Interviewer: The starting design is a nanobody against a bacterial peptidase A2 domain-containing protein.

Target sequence: MRDYKFYYLPVAQKDKNGKVFYMPKPIIDVGINYKRGSPIIIKTLIDSGADHNFLPAFLGEILKIPIRKGRKQIITGIGGIRIESFYHDGIGIFIEGHKIKTDAHFSYNQQISLLGQNGFFDKCSKIVFNRREEEVIVTV

Starting nanobody: QLQLVESGGGLVQAGGSLRLSCTASGSAELWGWFRQGPGKEREFVAVIFSIRNRPYYVDSVKGRFTISRDNAKNTLYLQMNSLKSEDTAVYYCAAVKDLFIIKLYWGKGTRVTVSS

In silico complex, binder last:
């Protein structure tokens, strides 16, 4: 088992009045590849509220993933908004060179890369969020 | 807001070459080219990541097309060699400013027509 420490990153957000403020979030750099392909480095949110890994389909196309051939899923969000996604296995997530073999759901309507319960959390020994110190420790 | 302006499109015979240019109003972590052929969906052609300047290509253009950038001029290039009729499309410059929030900024496109 090995610990990897990351610091939270500030994310610009808007309040109800349109004013910008910054929210620190547990966003980490990871490598992503498909099967034996070359990894790309992206920023991902460690999201304990996400059921799965969710990735923008645009990134999947760059990785040469046949996005639309994956198992189709319709996800209904708050307010009844329907989002089409495509499931693919053969995904590698790299943390400082350590590879996690996993899967992800890709959507053309997804802008943010999310690491979720099934596919990331369940493949780690533990994840410790220290909000006060704005750091997260991932143990694999 | 990121603005992208393409140039270099035109009519060329099969086997010929063209060089596309795209000038950006600011920096981006990912730049690239997409194309949309007649009656087809827009498809990825080539991208380059600012980290390590690594290019990625769709298989159908690999070996024939070369993507490059000139950071001093804030300009992206696509050198297109050995052009085929299947390469006929409107070519769009695209960019992503921040690889956390994947928001694509698009140019207006430049038309490439490859005659047989």
């Amino acid at each position: 088992m090995r610990d990897y420490k990351f610091y939270y990153l500030p994310v610009a957000q808007k309040d109800k009045n349109g004013k910008v403020f910054y929210m620190p979030k547990p966003i980490i750099d990871v490598g992503i590849n498909y099967k034996r392909g070359s990894p790309i480095i992206i920023k991902t949110l460690i999201d304990s509220g996400a059921d799965h890994n969710f990735l923008p389909a645009f990134l999947g196309e760059i990785l040469k993933i046949p996005i639309r051939k994956g198992r189709k899923q319709i996800i209904t969000g708050i307010g009844g908004i329907r989002i089409e996604s495509f499931y693919h296995d053969g995904i590698g997530i790299f943390i400082e060179g350590h590879k996690i073999k996993t899967d992800a759901h890709f959507s053309y309507n997804q802008q943010i890369s999310l690491l979720g319960q099934n596919g990331f959390f369940d493949k780690c020994s533990k994840i410790v969020f220290n909000r006060r110190e704005e750091e997260v420790i991932v143990t694999v | 807001q990121l603005q992208l302006v393409e140039s270099g499109g035109g009519l060329v015979q099969a086997g010929g070459s063209l060089r596309l240019s795209c000038t950006a109003s600011g920096s981006a972590e990912l730049w690239g080219w997409f194309r949309q052929g007649p009656g087809k969906e827009r498809e990825f052609v080539a991208v380059i990541f600012s980290i390590r300047n690594r290019p990625y290509y769709v298989d159908s253009v690999k070996g024939r097309f070369t993507i490059s950038r000139d950071n001093a001029k804030n300009t992206l290039y696509l050198q297109m060699n050995s052009l085929k009729s299947e390469d006929t499309a409107v070519y769009y410059c695209a960019a992503v400013k921040d690889l956390f929030i994947i928001k694509l900024y698009w140019g207006k496109g430049t038309r490439v027509t490859v005659s047989s």

How does it sit?

Designer: All structures and outcomes here are predicted by a model, not measured. Numbering runs sequentially along each chain, without an antibody scheme.

The binder's Leu30, Phe34, Phe44, Val47, Phe49, Tyr56 and Leu104 cover the target's helical residues Phe58 and Ile62. In the CDR3 loop, Phe100 rests against target strands, and Ile102 pairs its backbone with target Gln111. Binder Glu29 and Asp59 form salt bridges with target Lys43 and Lys64, respectively.

Interviewer: What does S50T+P55T do?

Designer: It is predicted to improve binding and becomes the incumbent, the design that subsequent replacements build on. Neither CDR2 position holds a target contact before or after, so the effect is probably indirect. Val96 and Ile102 gain target Phe58 and Ile101 gains Gln111, while Phe49 loses Ile62.

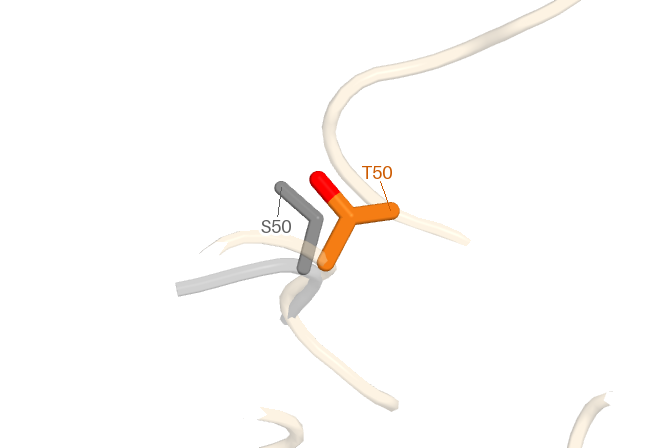
S50T, with no target residue near enough to draw; close-ups show old side chains gray, new ones orange and target residues blue. Here and below, any dashes link polar atoms that lie close in one sampled model; the text goes by what most predictions agree on, which may be fewer bonds.

Interviewer: And F49Y+I101V?

Designer: Predicted binding is far weaker. Position 49 still meets target Ile40, and position 101 still meets Gln111, so the contacts leave the loss unexplained.

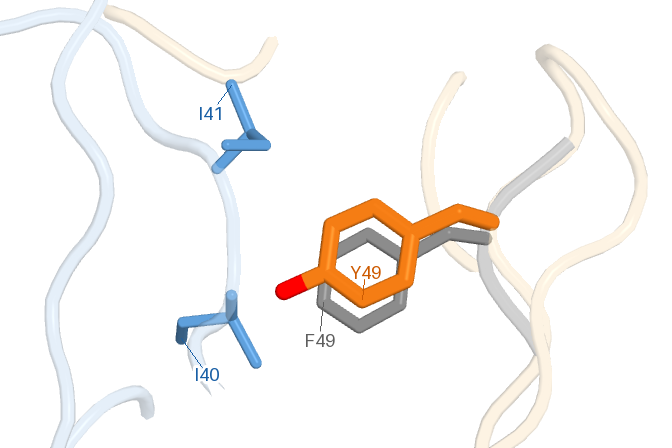
F49Y with target Ile40 and Ile41.

Interviewer: What about E29D+F49Y?

Designer: This mutant is a much poorer predicted binder. In CDR1, the shorter Asp29 loses a marginal contact with target Lys43. Tyr49 trades packing against target Ile40 for contact with Ile41, including a hydrogen bond to its backbone. Tyrosine is a suspect in both losses, but neither isolates it.

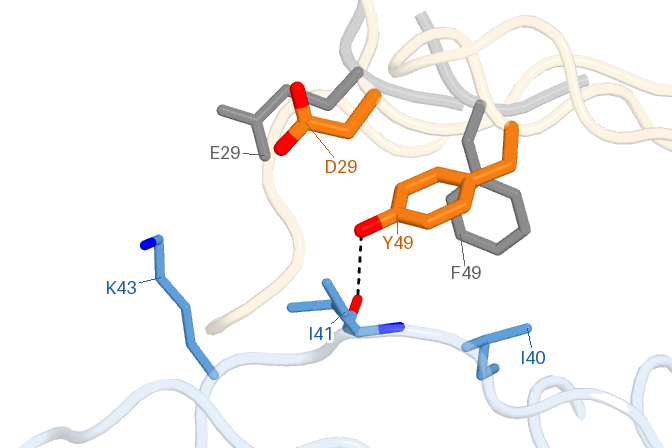
E29D and F49Y with target Ile40, Ile41 and Lys43.

Interviewer: How does I101V+L104P fare?

Designer: It is predicted to be highly advantageous, and both replacements carry forward. These CDR3 positions keep their target partners, Gln111 and Phe58, while Trp106 gains Phe58 and Leu30 gains Ile62. Proline restricts the backbone and may settle the loop against the helix, though the credit belongs to the pair.

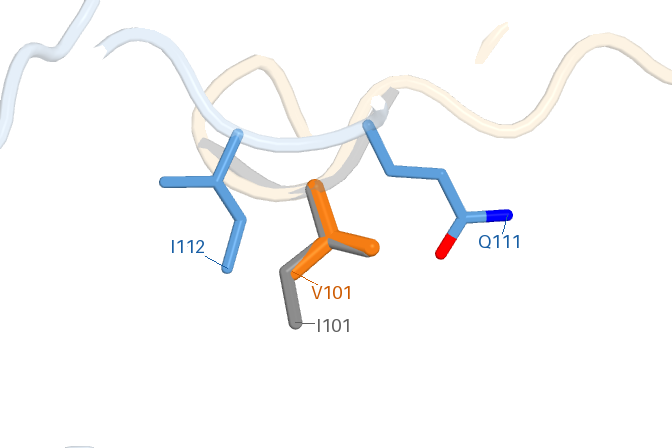
I101V with target Gln111 and Ile112.

Interviewer: What happens with N53G?

Designer: It is predicted to be neutral, so the incumbent stays. Neither asparagine nor glycine at this CDR2 position engages the target consistently.

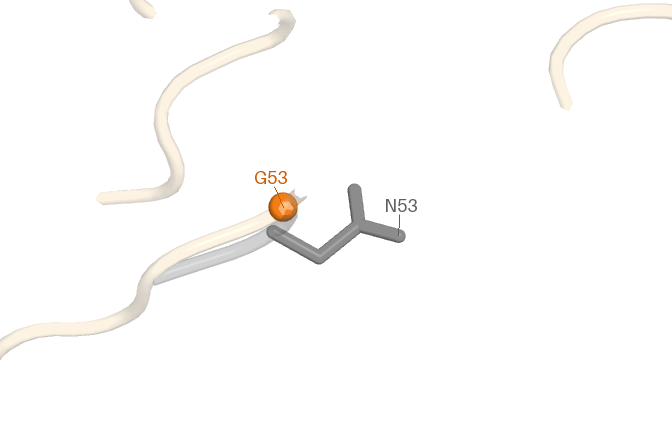
N53G, with no target residue near enough to draw.

Interviewer: And next door, R52G?

Designer: Predicted binding is essentially unchanged. Arg52 has no stable partner in this design, which may explain why glycine serves as well. The arginine stays.

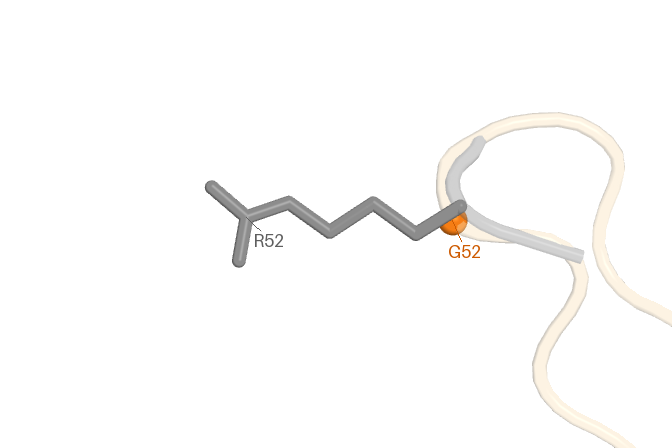
R52G, with no target residue within drawing range.

Interviewer: What of Y56L+I102Q?

Designer: The pair is predicted to be severely damaging. Tyr56 lies across target Ser38, Pro39 and Ile40 and hydrogen-bonds to the Pro39 backbone, whereas leucine only grazes the surface. Gln102 keeps the backbone pairing and adds a hydrogen bond to target Ser113, but loses Phe58 and Leu59. The lost packing probably outweighs that polar gain.

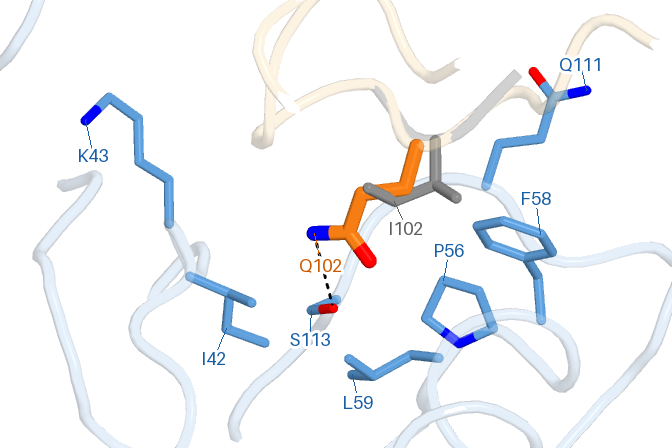
I102Q with target Pro56, Phe58, Leu59, Gln111 and Ser113.

Interviewer: How about K103Q?

Designer: It is predicted to be tolerated, without displacing the incumbent. Either side chain merely brushes target Gln111, suggesting that this CDR3 charge matters little.

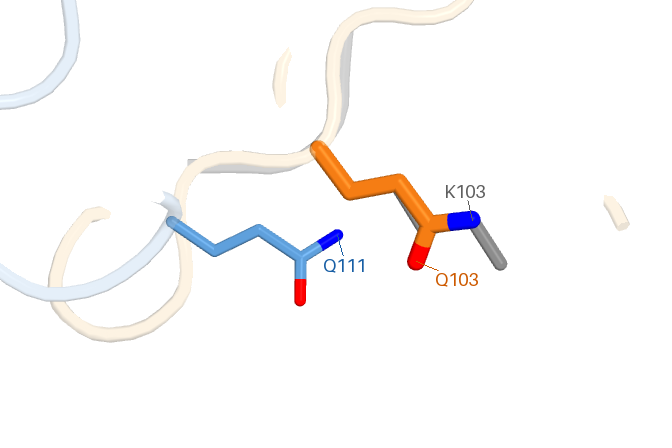
K103Q with target Gln111.

Interviewer: And V96T+F100A?

Designer: This mutant is a comparable predicted binder and is not adopted. Thr96 lets go of target Phe58, and Ala100 keeps Lys43 but loses Ile27, Leu45 and Ile112. Binder Leu99 now rests on Lys43 and may compensate. A well-packed ring can evidently be dispensable.

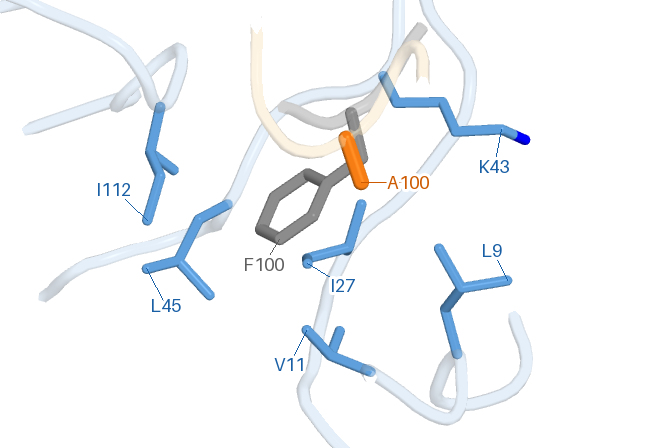
F100A with target Ile27, Lys43, Leu45 and Ile112.

Interviewer: What does V96K+L99W give?

Designer: It is predicted to impair binding greatly, and no reliable placement emerges. In the incumbent, Val96 sits against target Phe58, while Leu99 skims Ile41 and Lys43. A charge beside that ring or tryptophan's bulk could be responsible, but that is conjecture.

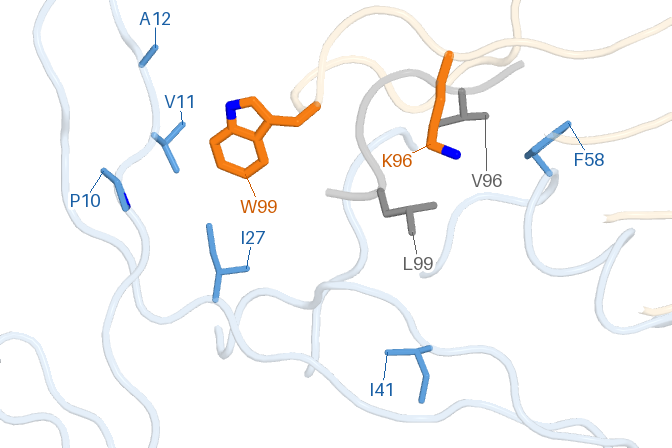
V96K and L99W laid onto the incumbent's pose, with target Val11, Ile27, Ile41 and Phe58.

Interviewer: And L30M+F49M?

Designer: Predicted binding holds level, leaving the incumbent in place. Met30 keeps target Ile62 but loses Phe58, and Met49 retains Ile40. Flexible, nonpolar methionine seems an adequate stand-in at both sites.

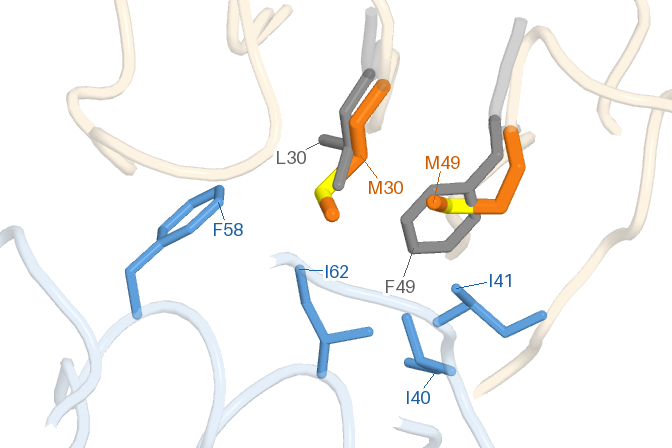
L30M and F49M with target Ile40, Ile41, Phe58 and Ile62.

Interviewer: What about V101I+P104F?

Designer: That is predicted to be strongly deleterious. Ile101 meets target Gln111 more loosely than valine does. Phe104 still contacts target Phe58, but Val96 loses that ring, Leu30 loses Ile62 and Tyr56 stops packing against Pro39. Gains elsewhere, including a salt bridge from Glu29 to target Lys43, apparently cannot compensate.

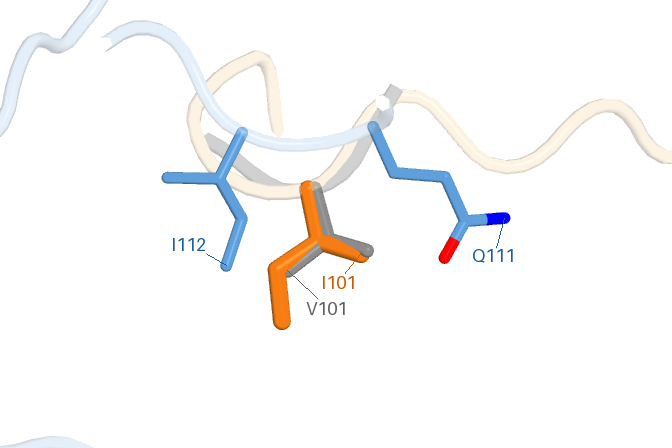
V101I with target Gln111 and Ile112.

Interviewer: And K97V+P104F?

Designer: Again, predicted binding is far weaker. Position 97 has no lasting contact either way. Phe104 keeps target Phe58, while Val96 and Leu30 lose their hold on the helix. The repeated pattern suggests that a large ring at 104 crowds its neighbours.

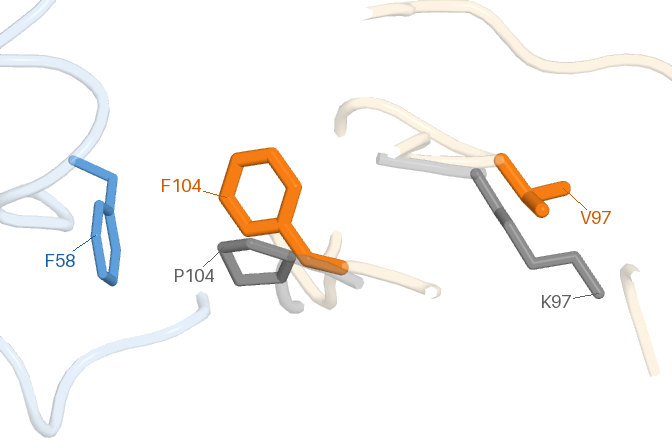
K97V and P104F with target Phe58.

Interviewer: How does Y56F+L99M compare?

Designer: It is predicted to be neutral and is not kept. Phe56 lacks the hydrogen bond to target Pro39 but preserves the packing from Ser38 to Ile40, so the ring may matter more than the hydroxyl. Position 99 goes from glancing contacts to a backbone pairing with target Lys43, which could offset a cost.

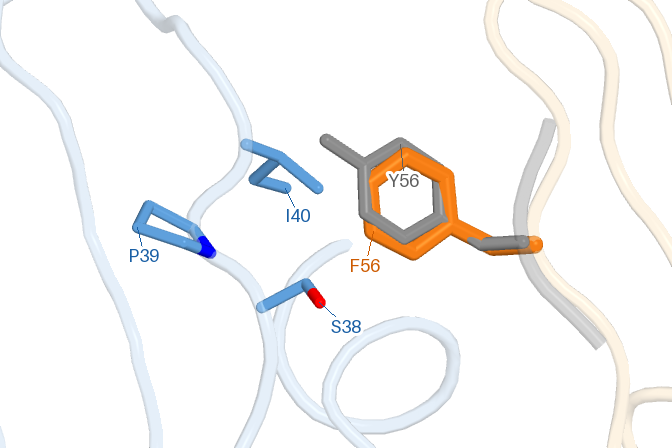
Y56F with target Ser38, Pro39 and Ile40.

Interviewer: What comes of L30Y+R54L?

Designer: It makes a far poorer predicted binder. Tyr30 keeps target Ile62 and hydrogen-bonds to the Ile41 backbone, but gives up Phe58, while Val47 loses Ile62. Leu54 drops arginine's faint contacts with target Pro39 and Ile41. Either disturbed helix packing or the lost charge might be responsible.

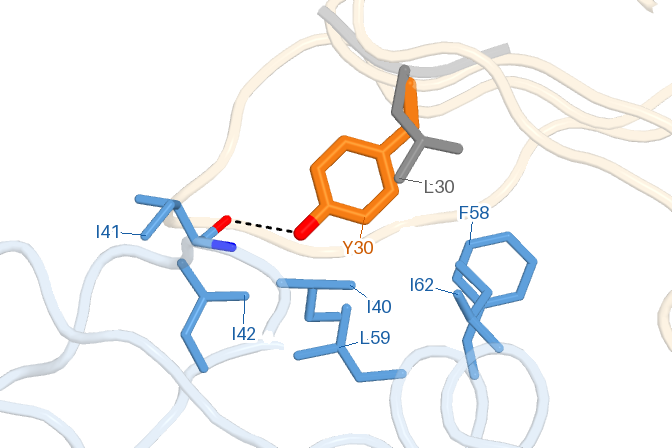
L30Y with target Ile41, Phe58 and Ile62.

Interviewer: And F49H?

Designer: This replacement is predicted to be beneficial and joins the incumbent. His49 exchanges packing against target Ile40 for a hydrogen bond to the Ile41 backbone. Binder Arg52 now meets Ile41 and forms a salt bridge with target Asp29, and Leu99 gains Ile42, although Leu30 leaves the helix. Tyr49 can bond to that backbone too, so histidine's smaller size or the accompanying contacts may be what counts.

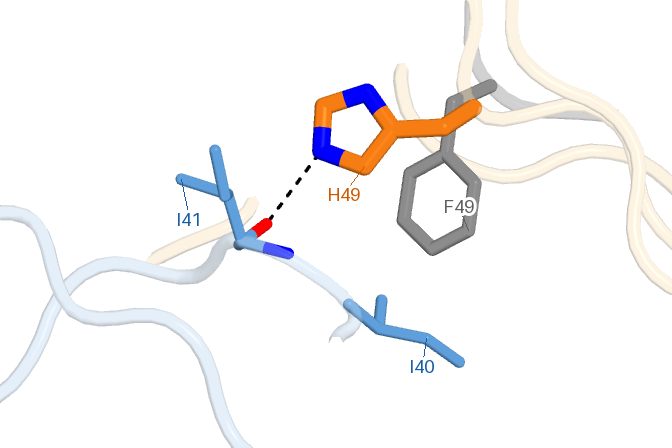
F49H with target Ile40 and Ile41.

Interviewer: What about L99D+I102K?

Designer: Predicted binding drops sharply. Asp99 loses target Ile42 and the backbone pairing with Lys43. Lys102 keeps its backbone bond to target Gln111 but loses Pro56 and Phe58. Charged side chains seem ill-suited to these nonpolar surfaces.

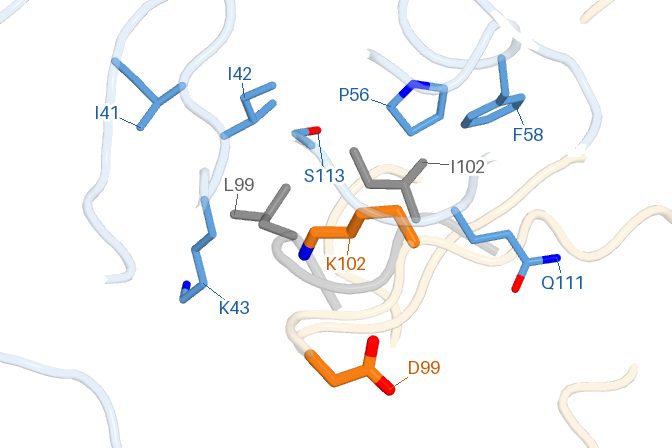
L99D and I102K with target Ile42, Lys43, Pro56, Phe58 and Gln111.

Interviewer: And F100D+I102Y?

Designer: It is predicted to be very damaging. Asp100 only skims the target strands that phenylalanine covers. Tyr102 swaps target Phe58 for Ile42, and Leu99 loses Ile42 and its bond to Lys43. Since an earlier mutant tolerates Ala100, the new charge or the bulk at 102 seems a likelier cause than the missing ring.

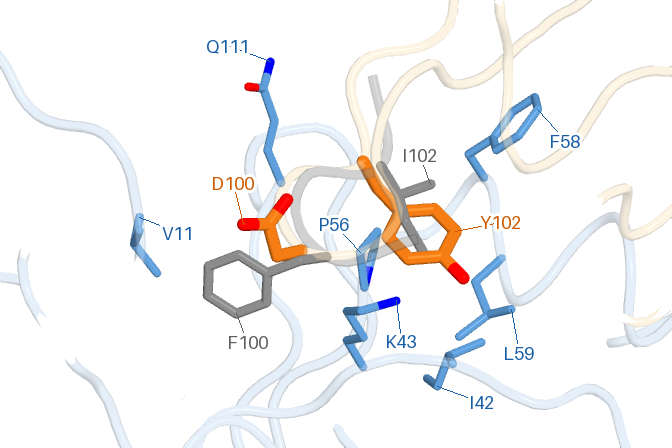
F100D and I102Y with target Val11, Ile42, Lys43, Pro56 and Phe58.

Interviewer: Which design comes out best overall?

Designer: The one carrying F49H+S50T+P55T+I101V+L104P. It is a far better predicted binder than the start, with a confidently modelled interface.

Final sequence: QLQLVESGGGLVQAGGSLRLSCTASGSAELWGWFRQGPGKEREFVAVIHTIRNRTYYVDSVKGRFTISRDNAKNTLYLQMNSLKSEDTAVYYCAAVKDLFVIKPYWGKGTRVTVSS

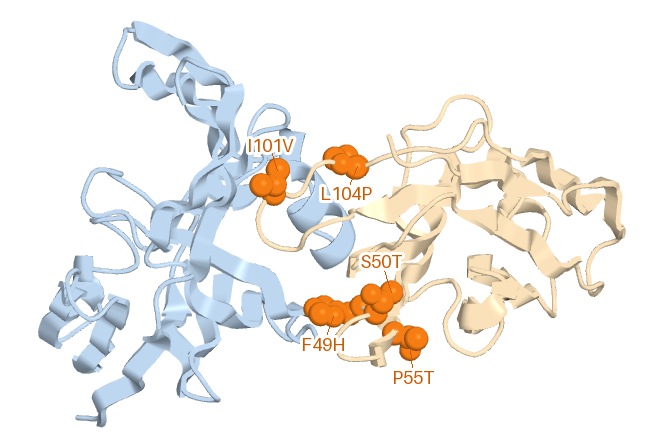
The final complex, with the target pale blue, the binder pale orange and side chains that differ from the start as orange spheres.

Interviewer: What does this target want from a binder?

Designer: The predictions favor nonpolar cover for its helix: binder Phe34, Ala94, Val96, Ile102, Pro104 and Trp106 around Phe58, with Phe44 on Ile62. They favor Val101 together with Pro104, and Thr50 together with Thr55.

Along the target's Ser38 to Lys43 stretch, they favor an aromatic ring at binder position 56, histidine at 49, and leucine or methionine at 99. The backbones of 99 and 102 pair with target Lys43 and Gln111. Salt bridges from binder Arg42, Arg52 and Asp59 reach target Glu61, Asp29 and Lys64, respectively. Binder positions 53 and 103 appear permissive.

The predictions argue against charges at 96, 99, 100 and 102, glutamine at 102, phenylalanine at 104, and tyrosine at 30, 49 or 102, although each warning rests on paired replacements. An extra hydrogen bond or salt bridge is no assurance of stronger predicted binding, especially when packing around the helix is lost.